User: What surface does this nanobody cover on sirohydrochlorin cobaltochelatase from Alteromonadaceae?

Target: MKALLVVAHGSRRPQSNQEVVELAKQLAEKLSHYSQVHAAFLELVEPTIPQQIERCYQAGAKQITLYPHFLAAGTHVVNDLPRIIEQATNEHPDLTIELLPHLGGFDGLAEYISQAL

Starting nanobody: QVQLVETGGGLVQPGGSLRLSCTASGFTFSSYNMNWVRQAPGKGLEWLSGIFASSGFTSYADSVKGRFTISRDNAKNTLYLQMNSLQPDDTAVYFCARSPPGHYSPNPDLFDYWGQGTQVTVSS

This is the structural model for those sequences.
């Protein structure tokens, strides 16, 4: 079973966090290959990324995909996400975690944006 | 055709150093997390170290932390393992192995392509 986590920084502004939660719900409706699709936050807001990884694993996911919903690859993407992944896979030897490019690094992003202009 | 070819093994005295290289072809090397694994005579596979494609973040098994350093040169499609302070129980065949696209795990059962290995012998 596979799970998808839409990962964001987390914000004191609830509307920003709700946008991430809504994106996860829309992706769950569009993607049939994931049994679970959830938002997860790096800081400030629960559920945190480690909490969501653990919940998905306990619910039977042996493969978890992290999509970093960030415009740019900052220090958190470069260091914090790999460290979280290392910790989770060390704790659960049968777990594998896929780390996708962040949003700003997706191939085809410029093409998608150009269609709206 | 995916190929991984290890070089740099050989005979070394205890306390010595070796640098292993793994040359990759047939895939976009810079897009994959890469790993070093060894197998000592009569033993199972032991994961040693991994390096993330996107960030360059490195991880090590406790048995080699502080002595071994993983690195990669994406321009040369080459993975490296610098091994210092070698001891007789480091004697093994050393393999480079590829993680599935974007995936990370220290479990060798989950790696999708393997080199044929290079022998490292540490003898006093």
């Amino acid at each position: 079973m596979k799970a998808l986590l839409v990962v964001a920084h987390g914000s004191r502004r609830p509307q920003s966090n709700q946008e991430v939660v809504e994106l996860a719900k829309q992706l769950a409706e569009k993607l049939s290959h994931y049994s679970q699709v959830h938002a997860a936050f790096l800081e400030l807001v629960e559920p945190t990324i480690p909490q969501q990884i653990e919940r998905c694993y306990q619910a039977g996911a042996k493969q978890i995909t992290l999509y970093p919903h960030f415009l740019a690859a900052g220090t958190h993407v470069v260091n914090d996400l790999p460290r979280i992944i290392e910790q989770a896979t060390n704790e659960h030897p049968d777990l594998t975690i896929e780390l996708l490019p962040h949003l700003g690094g997706f191939d085809g992003l410029a093409e998608y944006i150009s269609q709206a202009l | 055709q995916v190929q991984l070819v290890e070089t740099g093994g050989g005979l070394v005295q205890p306390g010595g150093s070796l640098r292993l290289s793994c040359t990759a072809s047939g895939f976009t090397f810079s897009s994959y997390n890469m790993n070093w694994v060894r197998q000592a005579p009569g033993k199972g596979l032991e994961w040693l170290s991994g390096i993330f494609a996107s960030s360059g973040f490195t991880s090590y098994a406790d048995s080699v932390k502080g002595r071994f350093t993983i690195s990669r040169d994406n321009a040369k499609n080459t993975l490296y393992l610098q091994m210092n302070s070698l001891q007789p129980d480091d004697t093994a065949v050393y393999f480079c192995a590829r993680s599935p696209p974007g995936h990370y795990s220290p479990n060798p059962d989950l790696f999708d392509y393997w080199g044929q290995g290079t022998q490292v012998t540490v003898s006093s």

Reply: It covers a helix and the neighboring strand. With each chain numbered sequentially, the binder's CDR2 meets the target helix around Pro82 and Glu86, while CDR3 follows the strand from Thr96 to Leu99. All structures and changes in binding here are computed, with no confirmation by measurement.

User: What does changing the binder's Phe52 to Arg do?

Reply: Phe52 rests against target Pro82 and Ile85. The variant ranks far worse, and the model cannot place it reliably. A charged side chain probably suits this nonpolar patch poorly.

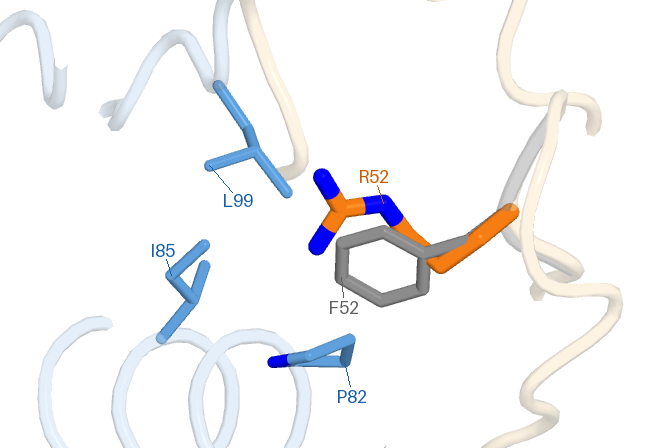
Phe52 to Arg overlaid on the earlier pose, with the old side chain gray, the new orange, and target Pro82, Ile85 and Leu99 blue. The close-ups each come from a single predicted structure, whose polar contacts are dashed; a bond that most other predictions lack is treated as absent in the text.

User: And Pro106 to Arg, in CDR3?

Reply: Pro106 touches target Thr89. The replacement is expected to enhance affinity, giving the best design so far. Arg106 hydrogen-bonds to target Asn90, and binder Ser105 gains a bond to target Thr96, while CDR2 loses some contacts and Phe52 shifts toward target Glu86. Longer reach or a freer backbone may be responsible.

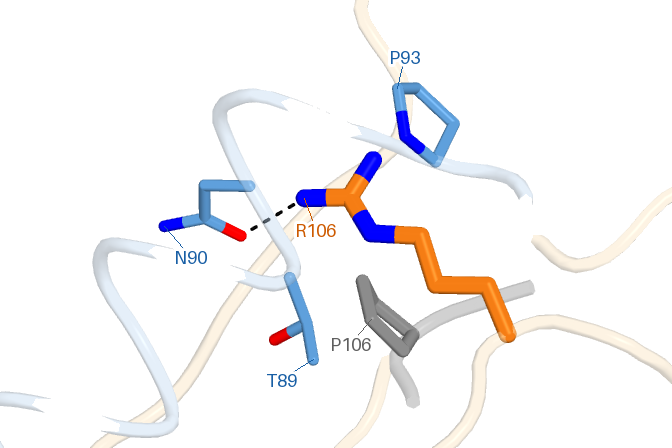
Pro106 to Arg, with target Thr89, Asn90 and Pro93.

User: What about Ser105 to Ile?

Reply: Ser105 now hydrogen-bonds to target Thr96. Isoleucine is strongly disfavored by the calculation, which finds no dependable pose. It lacks the hydroxyl and may crowd the strand.

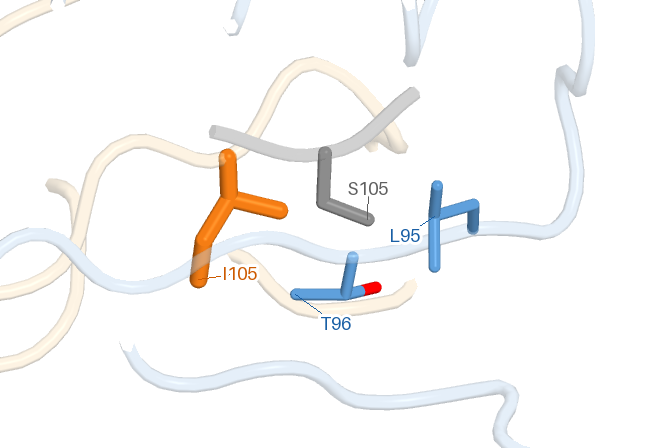
Ser105 to Ile, beside target Leu95 and Thr96.

User: Leu110 to Ala?

Reply: In the best design so far, this CDR3 leucine lies against target Thr96. Predicted binding is about the same, so leucine stays. Alanine makes no consistent contact, suggesting that this packing contributes little.

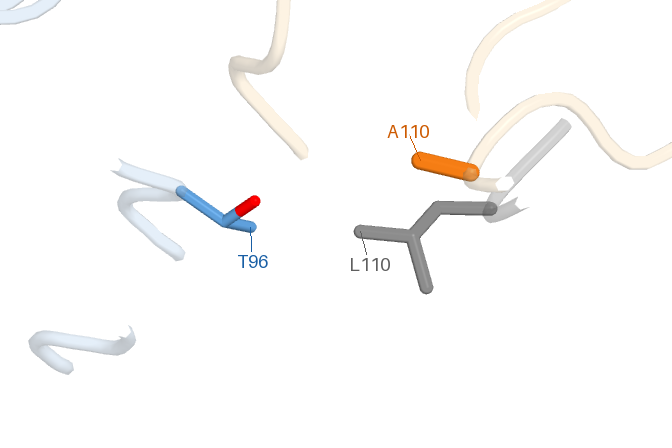
Leu110 to Ala, near target Thr96.

User: How does Ser54 to Ile fare?

Reply: Ser54, in CDR2, only grazes target Pro82. The variant ranks about level and is set aside. Ile54 packs against Pro82 and its backbone bonds to target Glu86, but binder Arg106 loses its bond to Asn90 and Leu110 leaves Thr96. Gains and losses may cancel.

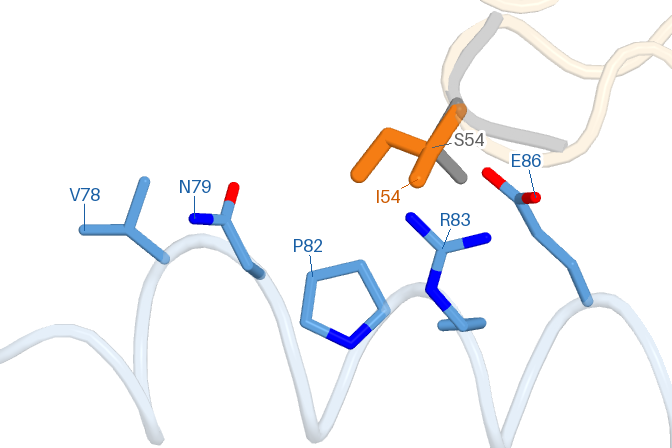
Ser54 to Ile, overlaid in the new pose, with target Asn79, Pro82 and Glu86.

User: And Ser55 to Gly, next door?

Reply: Ser55 also just brushes target Pro82. This replacement is predicted to weaken binding. Glycine holds no steady contact, and its flexibility may loosen CDR2, though the contacts alone do not explain the drop.

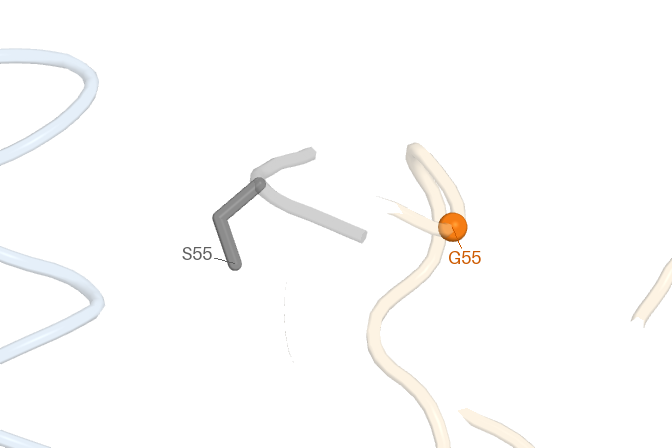
Ser55 to Gly, overlaid in the new pose, with no target residue close enough to draw.

User: What happens with Phe57 to Pro?

Reply: Phe57, in CDR2, leans on target Arg83. The variant is far less likely to bind, by the model. Proline touches target Glu86, and binder Phe52 regains target Ile85, so the trouble may lie in proline's constrained backbone and missing amide hydrogen.

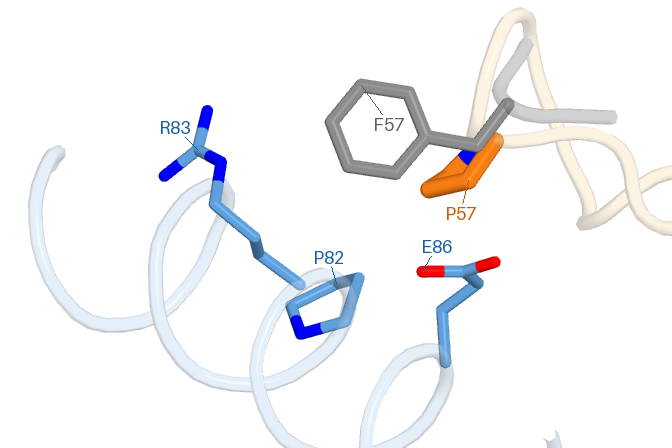
Phe57 to Pro, with target Pro82, Arg83 and Glu86.

User: And Phe57 to Asn?

Reply: This removes the same ring from target Arg83. It ranks better and joins Arg106 in the best design so far. Asn57 scarcely reaches target Glu86, and Arg106 loses its bond to target Asn90, so the contacts offer no clear explanation. A small polar residue may let CDR2 settle more comfortably.

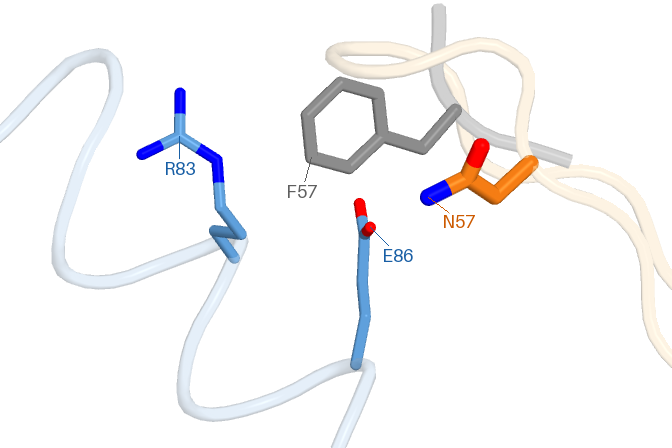
Phe57 to Asn, with target Arg83 and Glu86.

User: What about Ser59 to Asp?

Reply: Ser59, in CDR2, makes only glancing contact with target Asn90. Aspartate is expected to reduce affinity sharply, and no trustworthy pose emerges. Its negative charge may repel target Glu86, which Ser59 bonds to in the starting design.

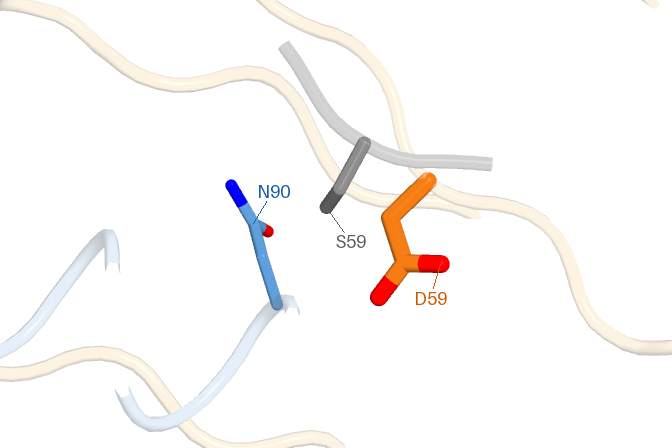
Ser59 to Asp, near target Asn90.

User: What does Ser54 to Ile do with Asn57 present?

Reply: Here Ser54 hydrogen-bonds to target Glu86. The replacement is favored by the calculation and is carried forward. Ile54 and binder Tyr104 both gain packing against target Pro82, plausibly forming a small hydrophobic cluster. The same replacement is neutral alongside Phe57, so its value depends on its neighbors.

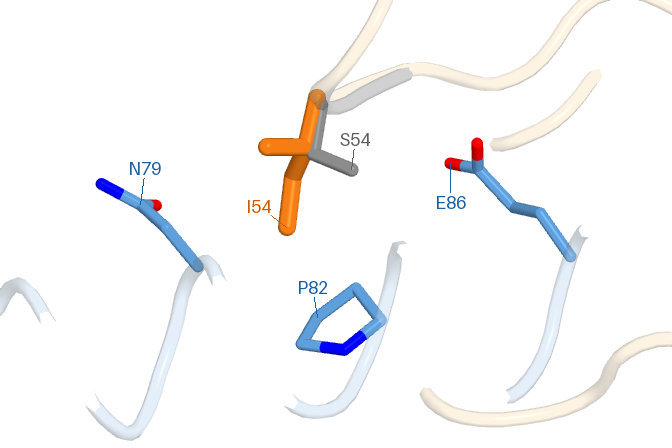
Ser54 to Ile, with target Asn79, Pro82 and Glu86.

User: Tyr104 to Trp, in CDR3?

Reply: Tyr104 lies across target Pro82, Ile85 and Glu86, and its backbone bonds to that of Ile97. Tryptophan ranks far worse. It keeps those contacts and adds target Thr89 and Leu99, so lost contacts are not the explanation. The larger ring may strain the fit between helix and strand.

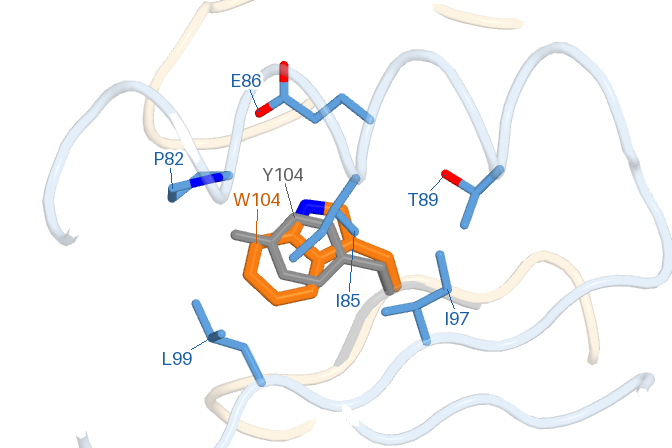
Tyr104 to Trp, among target Pro82, Ile85, Glu86, Thr89, Ile97 and Leu99.

User: How about Ser105 to Arg?

Reply: Ser105 still sits against target Thr96 and bonds to it. Arginine is predicted to weaken binding greatly, leaving the pose uncertain. As with isoleucine, the likely problem is bulk where a small hydroxyl fits.

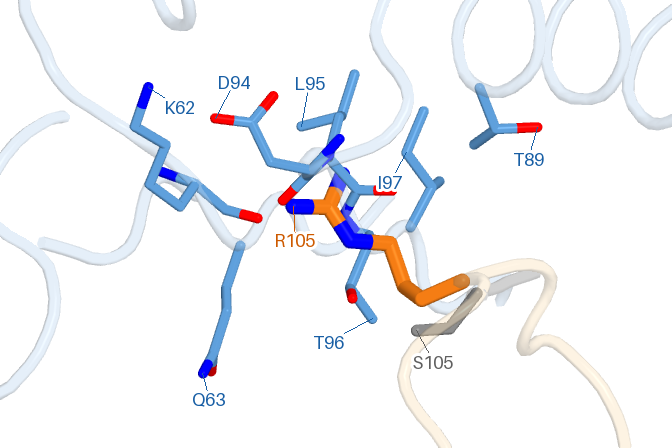
Ser105 to Arg, overlaid on the earlier pose, with target residues including Leu95, Thr96 and Ile97.

User: Leu110 to Phe?

Reply: Leu110 contacts target Thr96. The calculation has no real preference, and leucine remains. Phenylalanine keeps Thr96 and also reaches target Gln63, apparently too peripheral a contact to matter.

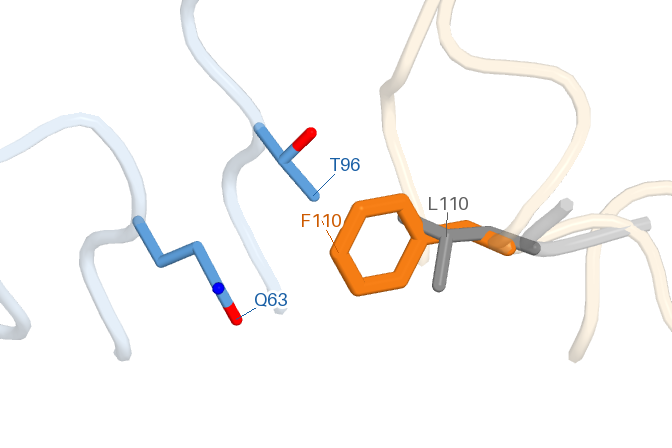
Leu110 to Phe, with target Gln63 and Thr96.

User: What about Phe52 to Tyr?

Reply: Phe52 now rests on target Glu86. Expected affinity is essentially unchanged, so phenylalanine stays. Tyrosine preserves that packing and adds a hydrogen bond to target Asn90, which may only repay the cost of displacing water. The ring seems to be what counts.

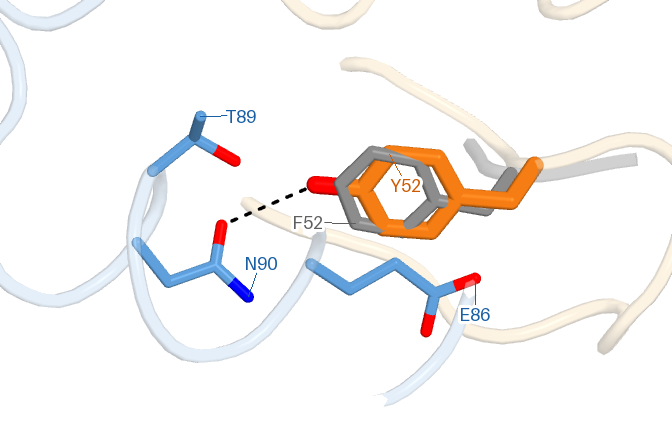
Phe52 to Tyr, with target Glu86, Thr89 and Asn90.

User: And Leu110 to Val?

Reply: This shortens the side chain touching target Thr96. It ranks about the same and is not adopted. Valine hardly reaches Thr96, again suggesting a tolerant position.

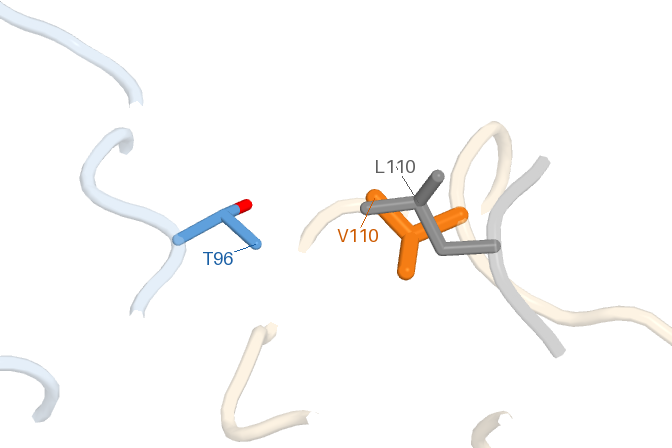
Leu110 to Val, near target Thr96.

User: How does Tyr104 to Arg fare?

Reply: The tyrosine ring covers target Pro82, Ile85 and Glu86. By the model, this variant is much less likely to bind, and it has no convincing pose. Although arginine could in principle pair with Glu86, it probably cannot reproduce the ring's close fit.

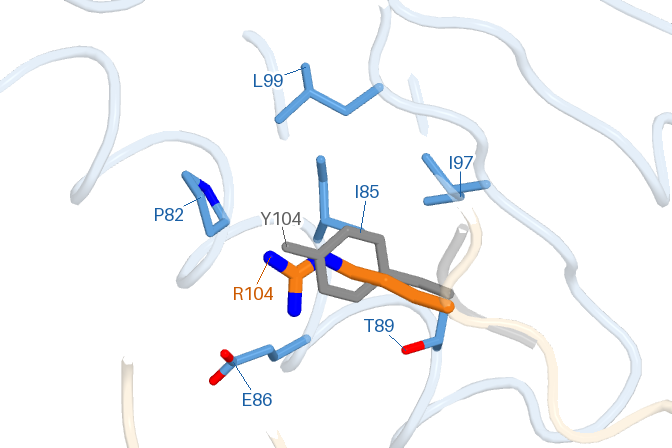
Tyr104 to Arg, overlaid on the earlier pose, with target Pro82, Ile85 and Glu86.

User: And Ser55 to His?

Reply: In the best design so far, Ser55 hydrogen-bonds to target Glu86. Histidine is disfavored by the calculation. It bonds to the backbone of target Asn79 and touches Pro82, Arg83 and Glu86, but the serine's bond disappears and binder Tyr104 loses Pro82. Taken with glycine, this suggests that a small polar side chain seats the loop best.

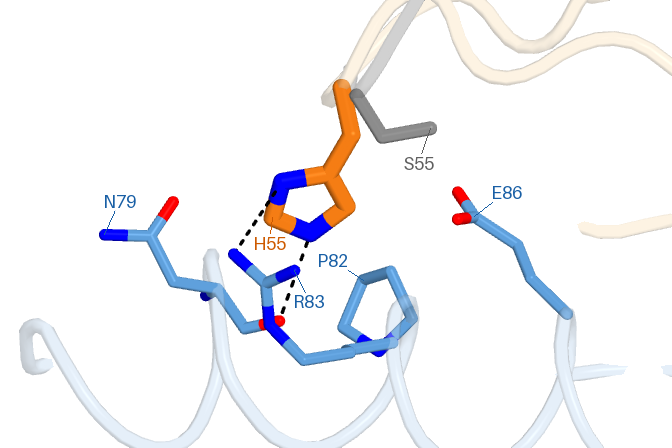
Ser55 to His, with target Asn79, Pro82, Arg83 and Glu86.

User: Which design is best overall?

Reply: The one combining Pro106 to Arg, Phe57 to Asn and Ser54 to Ile. It ranks far better than the start, and its interface is predicted with confidence.

Final nanobody: QVQLVETGGGLVQPGGSLRLSCTASGFTFSSYNMNWVRQAPGKGLEWLSGIFAISGNTSYADSVKGRFTISRDNAKNTLYLQMNSLQPDDTAVYFCARSPPGHYSRNPDLFDYWGQGTQVTVSS

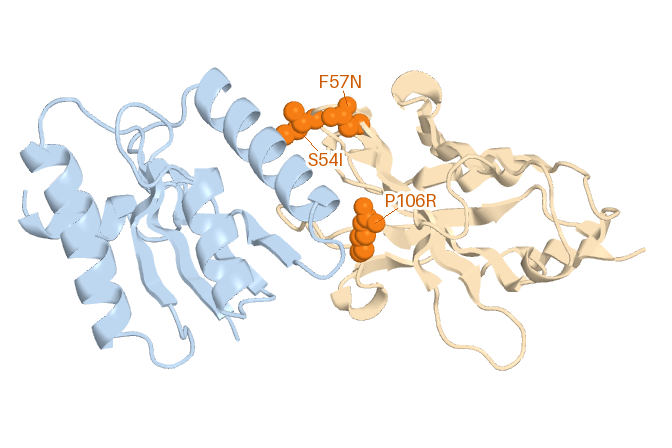
The whole final complex, with the target pale blue, the binder pale orange and side chains differing from the start as orange spheres.

User: What does this target want from a binder?

Reply: Along the strand, the predictions favor backbone pairing of binder Gly102 and Tyr104 with target Leu99 and Ile97, plus a small hydroxyl at 105 for target Thr96. On the helix, they favor tyrosine at 104, an aromatic ring at 52 and serine at 55 for target Glu86. Isoleucine at 54 helps cover target Pro82 when asparagine occupies 57. Arginine, which ends up against target Pro93, is preferred to proline at 106, while 110 accepts nonpolar residues of varied size.

The predictions argue against arginine at 52 or 104, tryptophan at 104, bulk at 105, proline at 57, aspartate at 59, and glycine or histidine at 55. Extra contacts alone do not reliably improve predicted binding.